# Side-chain replacements in a minibinder against UreG

The binder covered a surface of the urease accessory protein UreG from Dactylosporangium that included both ends of the target chain, acidic loops and neighbouring helix ends. The 65-residue minibinder met it with its first helix and its second and third strands.

Target sequence: MKTICRIGVGGPVGSGKTALIEELVPRLVQRHLKVLVVTGDAVSTEDADHVRRALKGILAEDRIAGVPAAVRRDAVEDLESRFPDTDVVLIENGAADFVVHVIDVAAGDRIPRKNGPGISRSDILVVNKTDLAPYVDADLGVMAADAAVQRGGKPVVFTNCRTGFGIPELTERILEGALFDVGVRV

Starting binder: DEDVERLIRRMEHYLSRRGIDPDKVKDMRVEIIEVEENGFRIVELKVYINGKLIFKNQIITKIER

Here is the predicted structure of the unmutated complex.
């Protein structure tokens, strides 16, 4: 029997969680992984509709589910039961086996120092929108150092989802840490 | 313990992807260790088959005071 890897993508509203999922899915599919996406939207299925449009031709629309609140285990299990051959489920704002937490530079360079639950407990911390650092007077070196104090050596990846900067590294860390695919297979 | 349960699920994912059935491997050993270092709690799971380490994974959590 095959086990499905559940990967959570969490973080504050506006940090770029949905955009990050949209950047990750093509790379996972390129590695021949069967992917599901579950998004939580407080009011509607607007995030799921956005993902469906962004991934047209890459991931079938019925592999993408939206729920009106935080994603519960039963919603994830319902989608998984329809697609038992799935390798990975990306869960926006829901419980998972492997957690990616997304913050952005626009919130200021002091967010890692304040040590919210996602900063210290996530398996990967993503600092998104790095191109904004000069405009908000944010020091990426300070953010990295403060994150390291809270995380005990767990990875921090800087990204820009608009340009794709950092997404290859993030993909590789996810494959290694959640899917164990970085072996000697050539 | 939630961290141990997560590590066991990660081990199960690894074994499944490698096609390893734990019920059919006669010399498989699972070792779980918990330590505290520098303000962090580290829970580590190791799997040995025939004395050879084949899988290692950790959950690292900041100890809050």
């Amino acid at each position: 029997m095959k086990t499905i890897c559940r990967i959570g993508v969490g973080g504050p509203v506006g940090s770029g969680k949905t955009a990050l999922i949209e950047e990750l899915v093509p790379r996972l599919v390129q590695r021949h992984l069967k992917v599901l996406v579950v998004t939580g939207d407080a009011v509607s299925t607007e995030d799921a509709d956005h993902v469906r449009r962004a991934l047209k031709g890459i991931l079938a629309e019925d592999r993408i589910a939206g729920v009106p609140a935080a994603v519960r285990r039963d919603a994830v299990e319902d989608l998984e039961s329809r697609f038992p051959d799935t390798d990975v489920v990306l869960i926006e704002n829901g419980a998972a086996d492997f957690v990616v937490h997304v913050i952005d530079v626009a919130a200021g360079d002091r967010i890692p120092r304040k040590n919210g639950p996602g900063i210290s407990r996530s398996d990967i911390l993503v600092v998104n929108k790095t191109d904004l650092a000069p405009y908000v007077d944010a020091d990426l070196g300070v953010m990295a150092a403060d994150a390291a104090v809270q995380r005990g050596g767990k990875p921090v990846v800087f990204t820009n989802c608009r340009t794709g900067f950092g997404i290859p590294e993030l993909t590789e860390r996810i494959l290694e840490g959640a899917l164990f695919d970085v072996g000697v297979r050539v | 313990d939630e961290d141990v349960e997560r590590l066991i699920r990660r081990m199960e994912h690894y074994l499944s992807r490698r096609g390893i059935d734990p019920d059919k491997v006669k010399d498989m050993r699972v070792e779980i260790i918990e330590v505290e270092e520098n303000g962090f709690r580290i829970v580590e799971l190791k799997v040995y088959i025939n004395g050879k380490l084949i899988f290692k994974n950790q959950i690292i959590t900041k100890i809050e005071r």

All structures and binding effects here were computed, and none was measured in a laboratory. Each variant was made from the running best and compared with it, beginning with the starting binder. Replacements always refer to binder residues.

## Arg6→Lys

Arg6→Lys was predicted to impair binding severely. The helix arginine had formed a salt bridge with target Asp123 and a hydrogen bond to the backbone of target Asp97. The variant could not be placed reliably. Lysine keeps the charge but may lack the reach and branched hydrogen-bonding tip for this site.

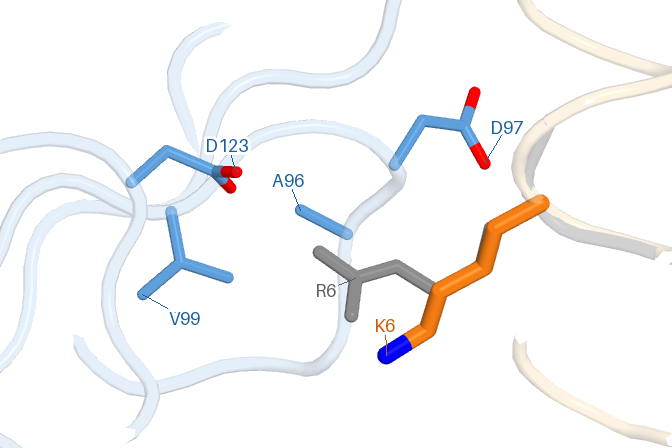
Arg6→Lys overlaid on the earlier pose near target Asp97 and Asp123, with the old side chain gray, the new one orange and target residues blue. Here and below, any dashes link polar atoms that lie close in one sampled model; only those that persist from model to model count as bonds in the text.

## Ser16→Gln/Phe40→Met/Glu64→Trp

With Ser16→Gln/Phe40→Met/Glu64→Trp, the predicted effect was strongly negative, and no dependable complex emerged. Phe40, on the second strand, had rested against target Gln150, Arg151 and Gly152, while helix Ser16 and loop Glu64 only grazed the target. Losing the ring was a plausible cause, though not an isolated one.

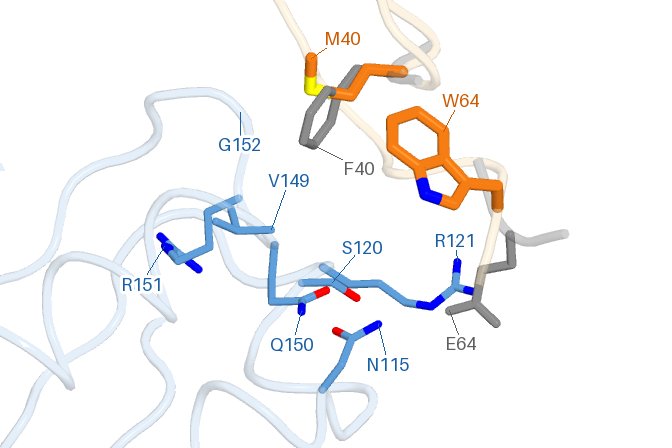
Phe40→Met and Glu64→Trp overlaid on the earlier pose near target Arg121, Gln150 and Gly152.

## Arg6→Lys/Arg17→Tyr/Thr61→Asp

Arg6→Lys/Arg17→Tyr/Thr61→Asp was predicted to bind far worse, with an uncertain placement. Neutral tyrosine could not reproduce the salt bridges from helix Arg17 to target Asp87 and Asp181, while strand Thr61 had merely brushed target Arg121. Since Lys6 alone had been damaging, this said little about the other replacements.

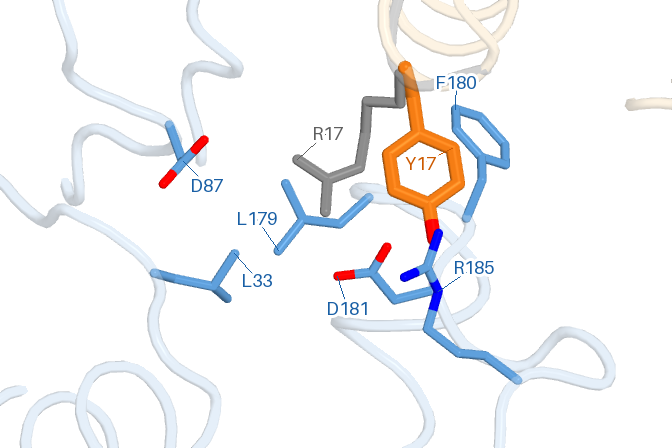
Arg17→Tyr overlaid on the earlier pose near target Asp87, Leu179 and Asp181.

## Arg6→Gln/Ile60→Leu

Predicted binding fell sharply with Arg6→Gln/Ile60→Leu, and the pose was unresolved. Glutamine removed the charge facing target Asp123. Ile60, on the third strand, had lain against target Lys154 and hydrogen-bonded to it through the backbone. Leucine could in principle keep that bond, making position 6 the likelier culprit.

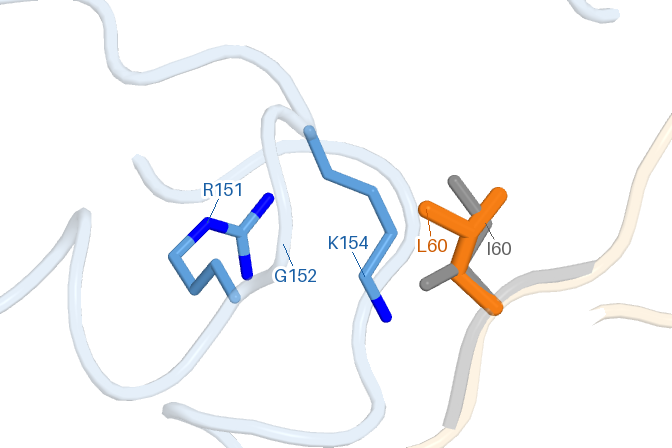
Ile60→Leu overlaid on the earlier pose near target Gly152 and Lys154.

## Arg10→Leu

Arg10→Leu was predicted to bind much more weakly. One helical turn from Arg6, Arg10 had engaged the same target Asp123 and Asp97 backbone while touching target Phe180. No trustworthy pose remained, suggesting that a hydrophobic side chain could not substitute for those polar bonds.

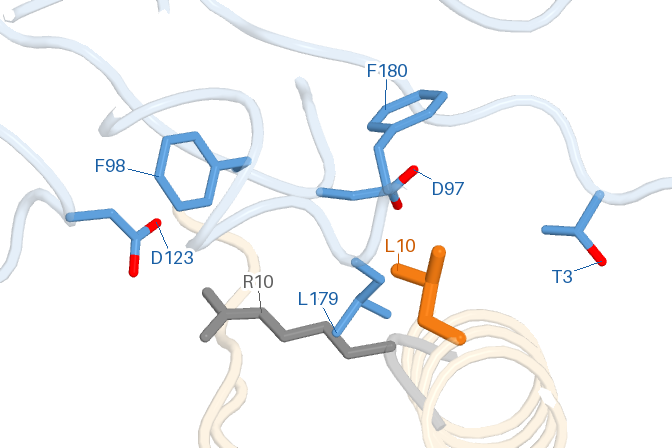
Arg10→Leu near target Asp97, Asp123 and Phe180.

## His13→Phe/Arg18→Asn/Thr61→Asn

His13→Phe/Arg18→Asn/Thr61→Asn was predicted to improve binding greatly and became the running best. Helix His13 had hydrogen-bonded to target Thr3 and touched Cys5 and Phe180. Phenylalanine gave up that bond but nestled among target Thr3, Ile4, Cys5, Leu179 and Phe180, a largely nonpolar patch suited to its ring.

Asn18 lost the arginine's hydrogen bond to the target Phe180 backbone, while Asn61 settled against target Arg121. Better hydrophobic packing may have driven the gain, but the replacements were not tested separately.

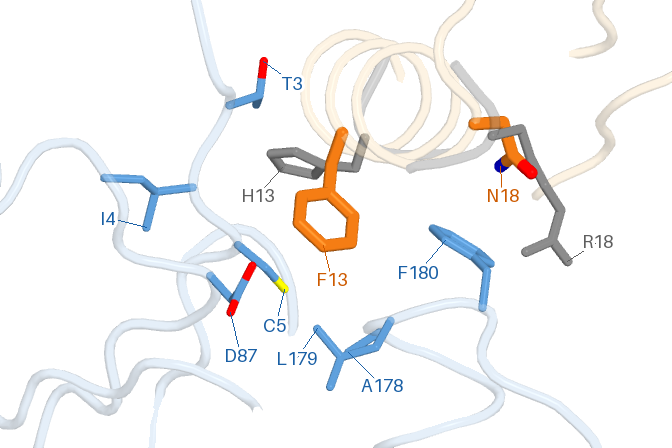
His13→Phe and Arg18→Asn near target Thr3, Cys5, Leu179 and Phe180.

## Lys62→Asp/Glu64→Arg

For Lys62→Asp/Glu64→Arg, the predicted effect was heavily negative, with no convincing pose. Lys62, on the third strand, had lain along target Gln150 and hydrogen-bonded to it, whereas Glu64 only skimmed target Asn115 and Ser120. Short, acidic aspartate probably could not stand in for lysine, although either charge reversal might have contributed.

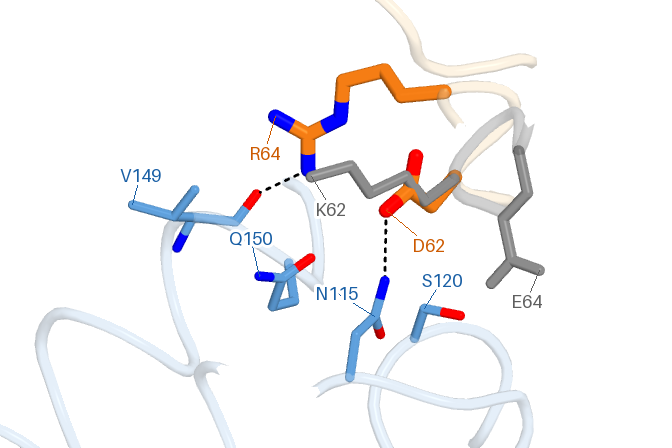
Lys62→Asp and Glu64→Arg near target Asn115, Ser120 and Gln150.

## Arg9→Ile/Glu12→Ser

Arg9→Ile/Glu12→Ser was predicted to bind far more weakly and could not be positioned with confidence. Isoleucine removed the helix's salt bridge from Arg9 to target Asp97. That seemed the likelier cost, because Glu12 had hardly reached target Thr3.

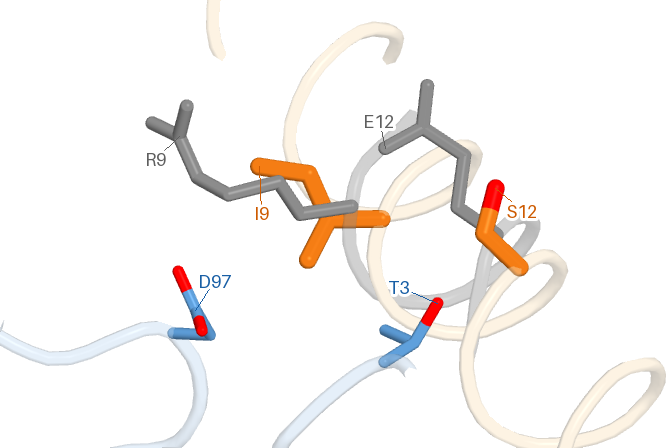
Arg9→Ile and Glu12→Ser near target Thr3 and Asp97.

## Tyr14→Val

Tyr14→Val was predicted to impair binding. The helix tyrosine had leaned on target Phe180, whereas the smaller valine touched Leu179, and binder Arg17 lost its salt bridge to target Asp181. In this background, the new contact apparently did not repay those losses.

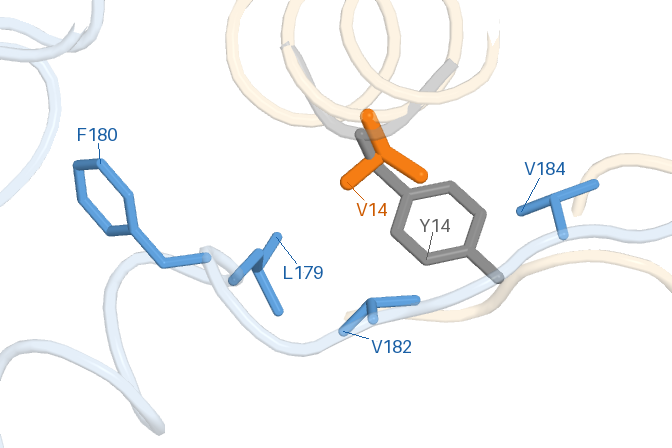
Tyr14→Val near target Leu179 and Phe180.

## Glu12→Asp/Phe13→Arg/Ile60→Thr

Glu12→Asp/Phe13→Arg/Ile60→Thr was predicted to bind much worse, leaving no reliable complex. Arginine put a charge where Phe13 had filled the nonpolar patch around target Cys5 and Phe180, a probable mismatch. Shortening peripheral Glu12 and shrinking the side chain beside target Lys154 could also have mattered.

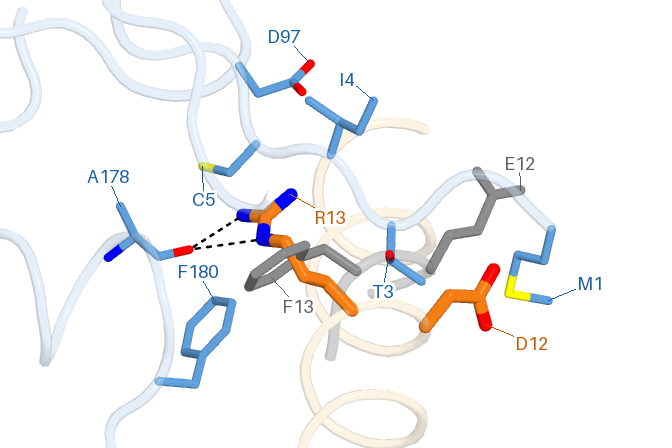
Phe13→Arg and Glu12→Asp near target Thr3, Cys5 and Phe180.

## Arg6→Met

The predicted effect of Arg6→Met was negative. Methionine lay against target Asp97 but could not keep the salt bridge to Asp123. Together with the lysine result, this suggested that neither a long side chain nor a positive charge alone matched arginine.

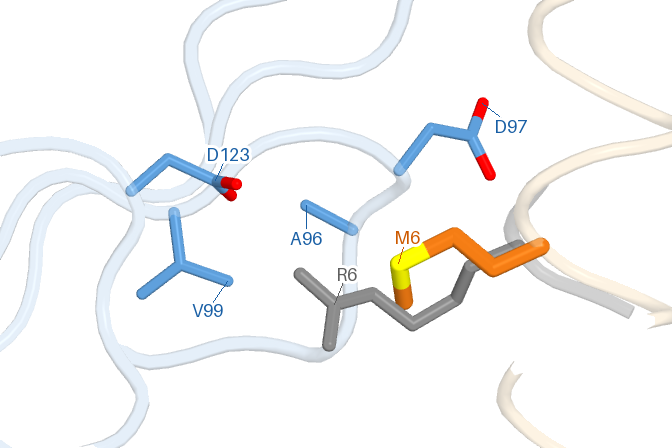
Arg6→Met near target Asp97 and Asp123.

## Phe40→His/Ile60→Leu

Phe40→His/Ile60→Leu was predicted to impair binding substantially. Histidine retained target Gly152 but lost Gln150 and Arg151, while Leu60 preserved isoleucine's contacts with target Lys154. Binder Arg17 also lost its salt bridge to target Asp181. The contacts pointed toward the smaller, more polar ring, without proving it responsible.

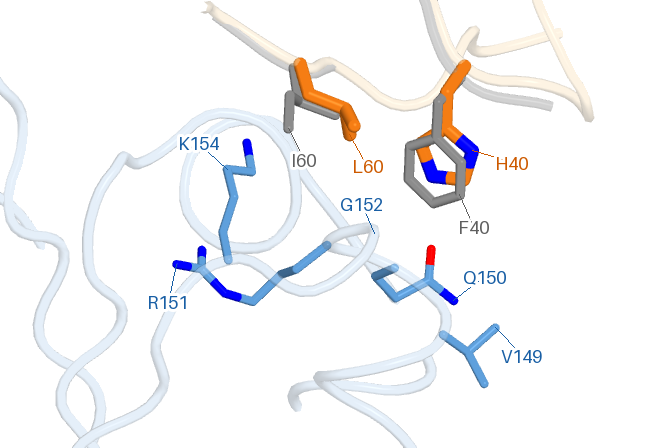
Phe40→His and Ile60→Leu near target Gln150, Arg151, Gly152 and Lys154.

## Arg6→Ser/Ser16→Glu

Arg6→Ser/Ser16→Glu was predicted to bind far worse. Glu16 kept serine's hydrogen bond to the target Thr3 backbone, added one to that residue's side chain and touched target Lys2. Ser6, however, lost the salt bridge to target Asp123 and scarcely reached Asp97. That loss probably outweighed any gain at position 16.

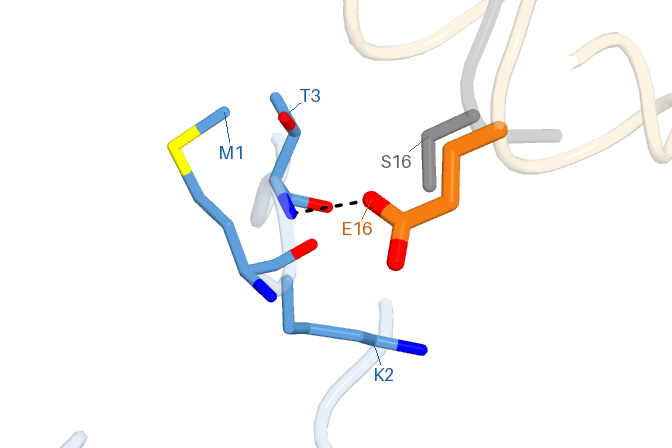
Ser16→Glu near target Lys2 and Thr3.

## Asp3→Val/Ile60→Lys

Asp3→Val/Ile60→Lys was predicted to bind more tightly and was carried forward. Lys60 kept the backbone hydrogen bond to target Lys154 but shifted its side-chain contact to Gly152, donating a hydrogen bond to that residue's backbone, as isoleucine's side chain cannot. Binder Lys62 also gained contact with target Ser120. Helix position 3 had no lasting target contact before or after, so Lys60 was the likelier contributor, though this was not isolated.

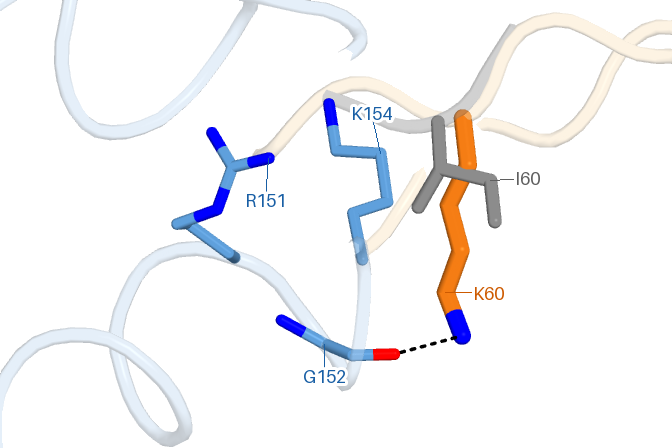
Ile60→Lys near target Gly152 and Lys154.

## Phe40→Lys

Phe40→Lys was predicted to impair binding drastically, and no credible pose was found. This replacement isolated position 40. The surface formed by target Gln150, Arg151 and Gly152 appeared to favor a broad, flat ring over a flexible chain bringing positive charge near an arginine.

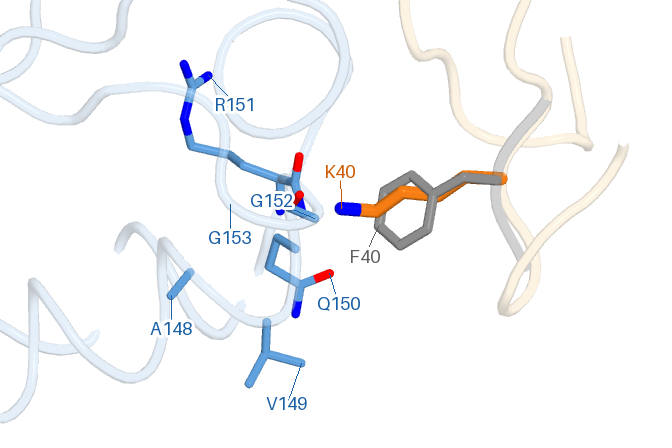
Phe40→Lys overlaid on the earlier pose near target Gln150, Arg151 and Gly152.

## Tyr14→Val, with Val3 and Lys60 present

Tyr14→Val was this time predicted to improve binding and became the running best. Valine traded target Phe180 for Leu179 and Val182. Binder Arg17 now touched target Phe180 and hydrogen-bonded to its backbone, and binder Asn18 bonded to the target Val182 backbone. Meanwhile, binder Arg10 lost target Phe180, and binder Phe13 lost target Ile4 and Leu179.

The smaller side chain may have let the target's tail settle differently. The contacts did not explain why that paid off only after Val3 and Lys60 were in place.

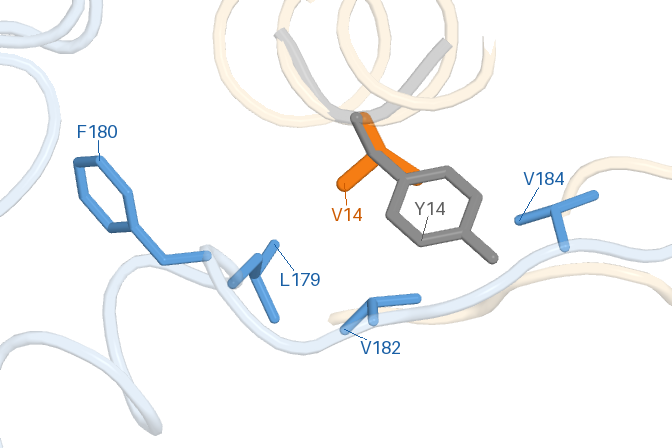
Tyr14→Val near target Leu179, Phe180 and Val182.

## Asn18→Ser/Lys60→Asn/Lys62→Leu

Asn18→Ser/Lys60→Asn/Lys62→Leu was predicted to bind much more weakly, with no settled placement. Asn18 had hydrogen-bonded to the backbone of target Val182 and Val184, Lys60 to that of target Gly152, and Lys62 to target Gln150. Serine and asparagine may have been too short, and leucine's side chain cannot hydrogen-bond, but their individual costs were unknown.

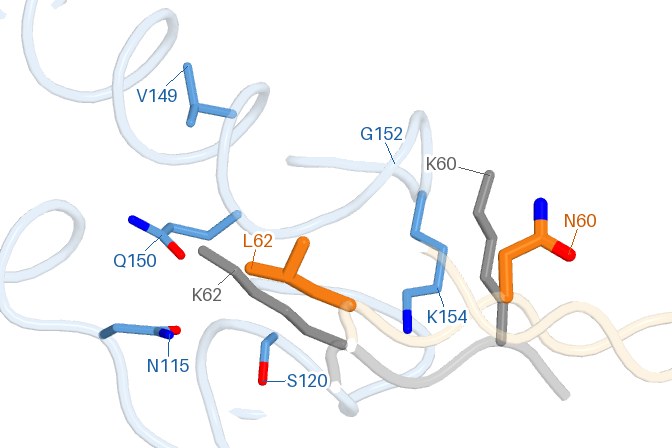
Lys62→Leu and Lys60→Asn near target Ser120, Gln150 and Gly152.

## Arg9→Lys/Phe40→Ile/Ile54→Thr

The predicted effect of Arg9→Lys/Phe40→Ile/Ile54→Thr was strongly negative, and the pose was indeterminate. Despite lying near the like-charged target Arg6, binder Arg9 had paired with target Asp97 and hydrogen-bonded to the target Ile4 backbone. The variant also removed the Phe40 ring and made strand position 54 more polar beside target Val184. Any of these could have contributed.

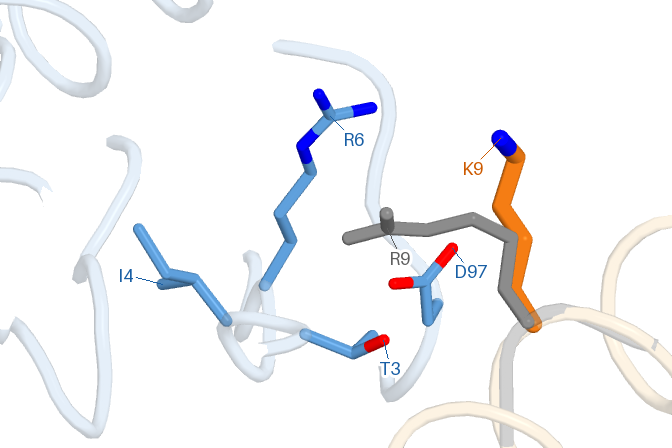
Arg9→Lys overlaid on the earlier pose near target Ile4, Arg6 and Asp97.

## What the predictions favor

The best design overall carried Asp3→Val/His13→Phe/Tyr14→Val/Arg18→Asn/Ile60→Lys/Thr61→Asn. It was predicted to bind far better than the starting binder, with a confidently modelled interface.

Final binder: DEVVERLIRRMEFVLSRNGIDPDKVKDMRVEIIEVEENGFRIVELKVYINGKLIFKNQIKNKIER

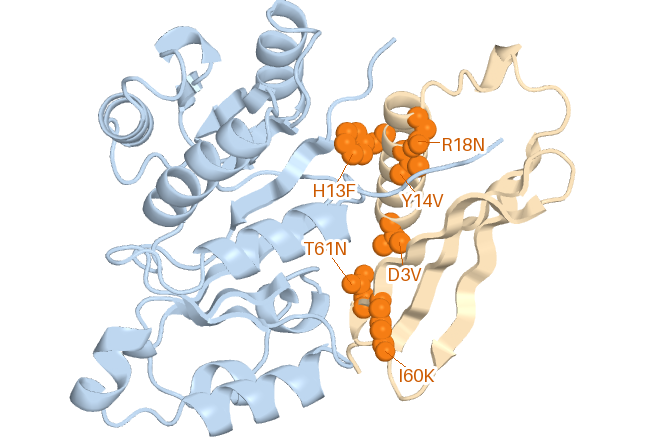
The final complex, with the target pale blue, the binder pale orange and side chains that differ from the start as orange spheres.

On the binder's helix, the predictions favored arginines at positions 6 and 10, facing target Asp97 and Asp123. Arg9 and Arg17 added salt bridges to target Asp97 and Asp87, though neither was replaced alone. Phenylalanine at 13 suited the patch around target Cys5 and Phe180. Val14 and Asn18 fitted the target's tail, but valine's benefit depended on the rest of the binder.

On the binder's strands, the predictions favored phenylalanine at 40 against target Gln150 to Gly152 and, less certainly, long hydrogen-bond donors at 60 and 62, reaching target Gly152 and Gln150. They argued against replacing the helix's interface arginines, even with lysine at 6, against giving up the Phe40 ring, and tentatively against putting a charge at position 13.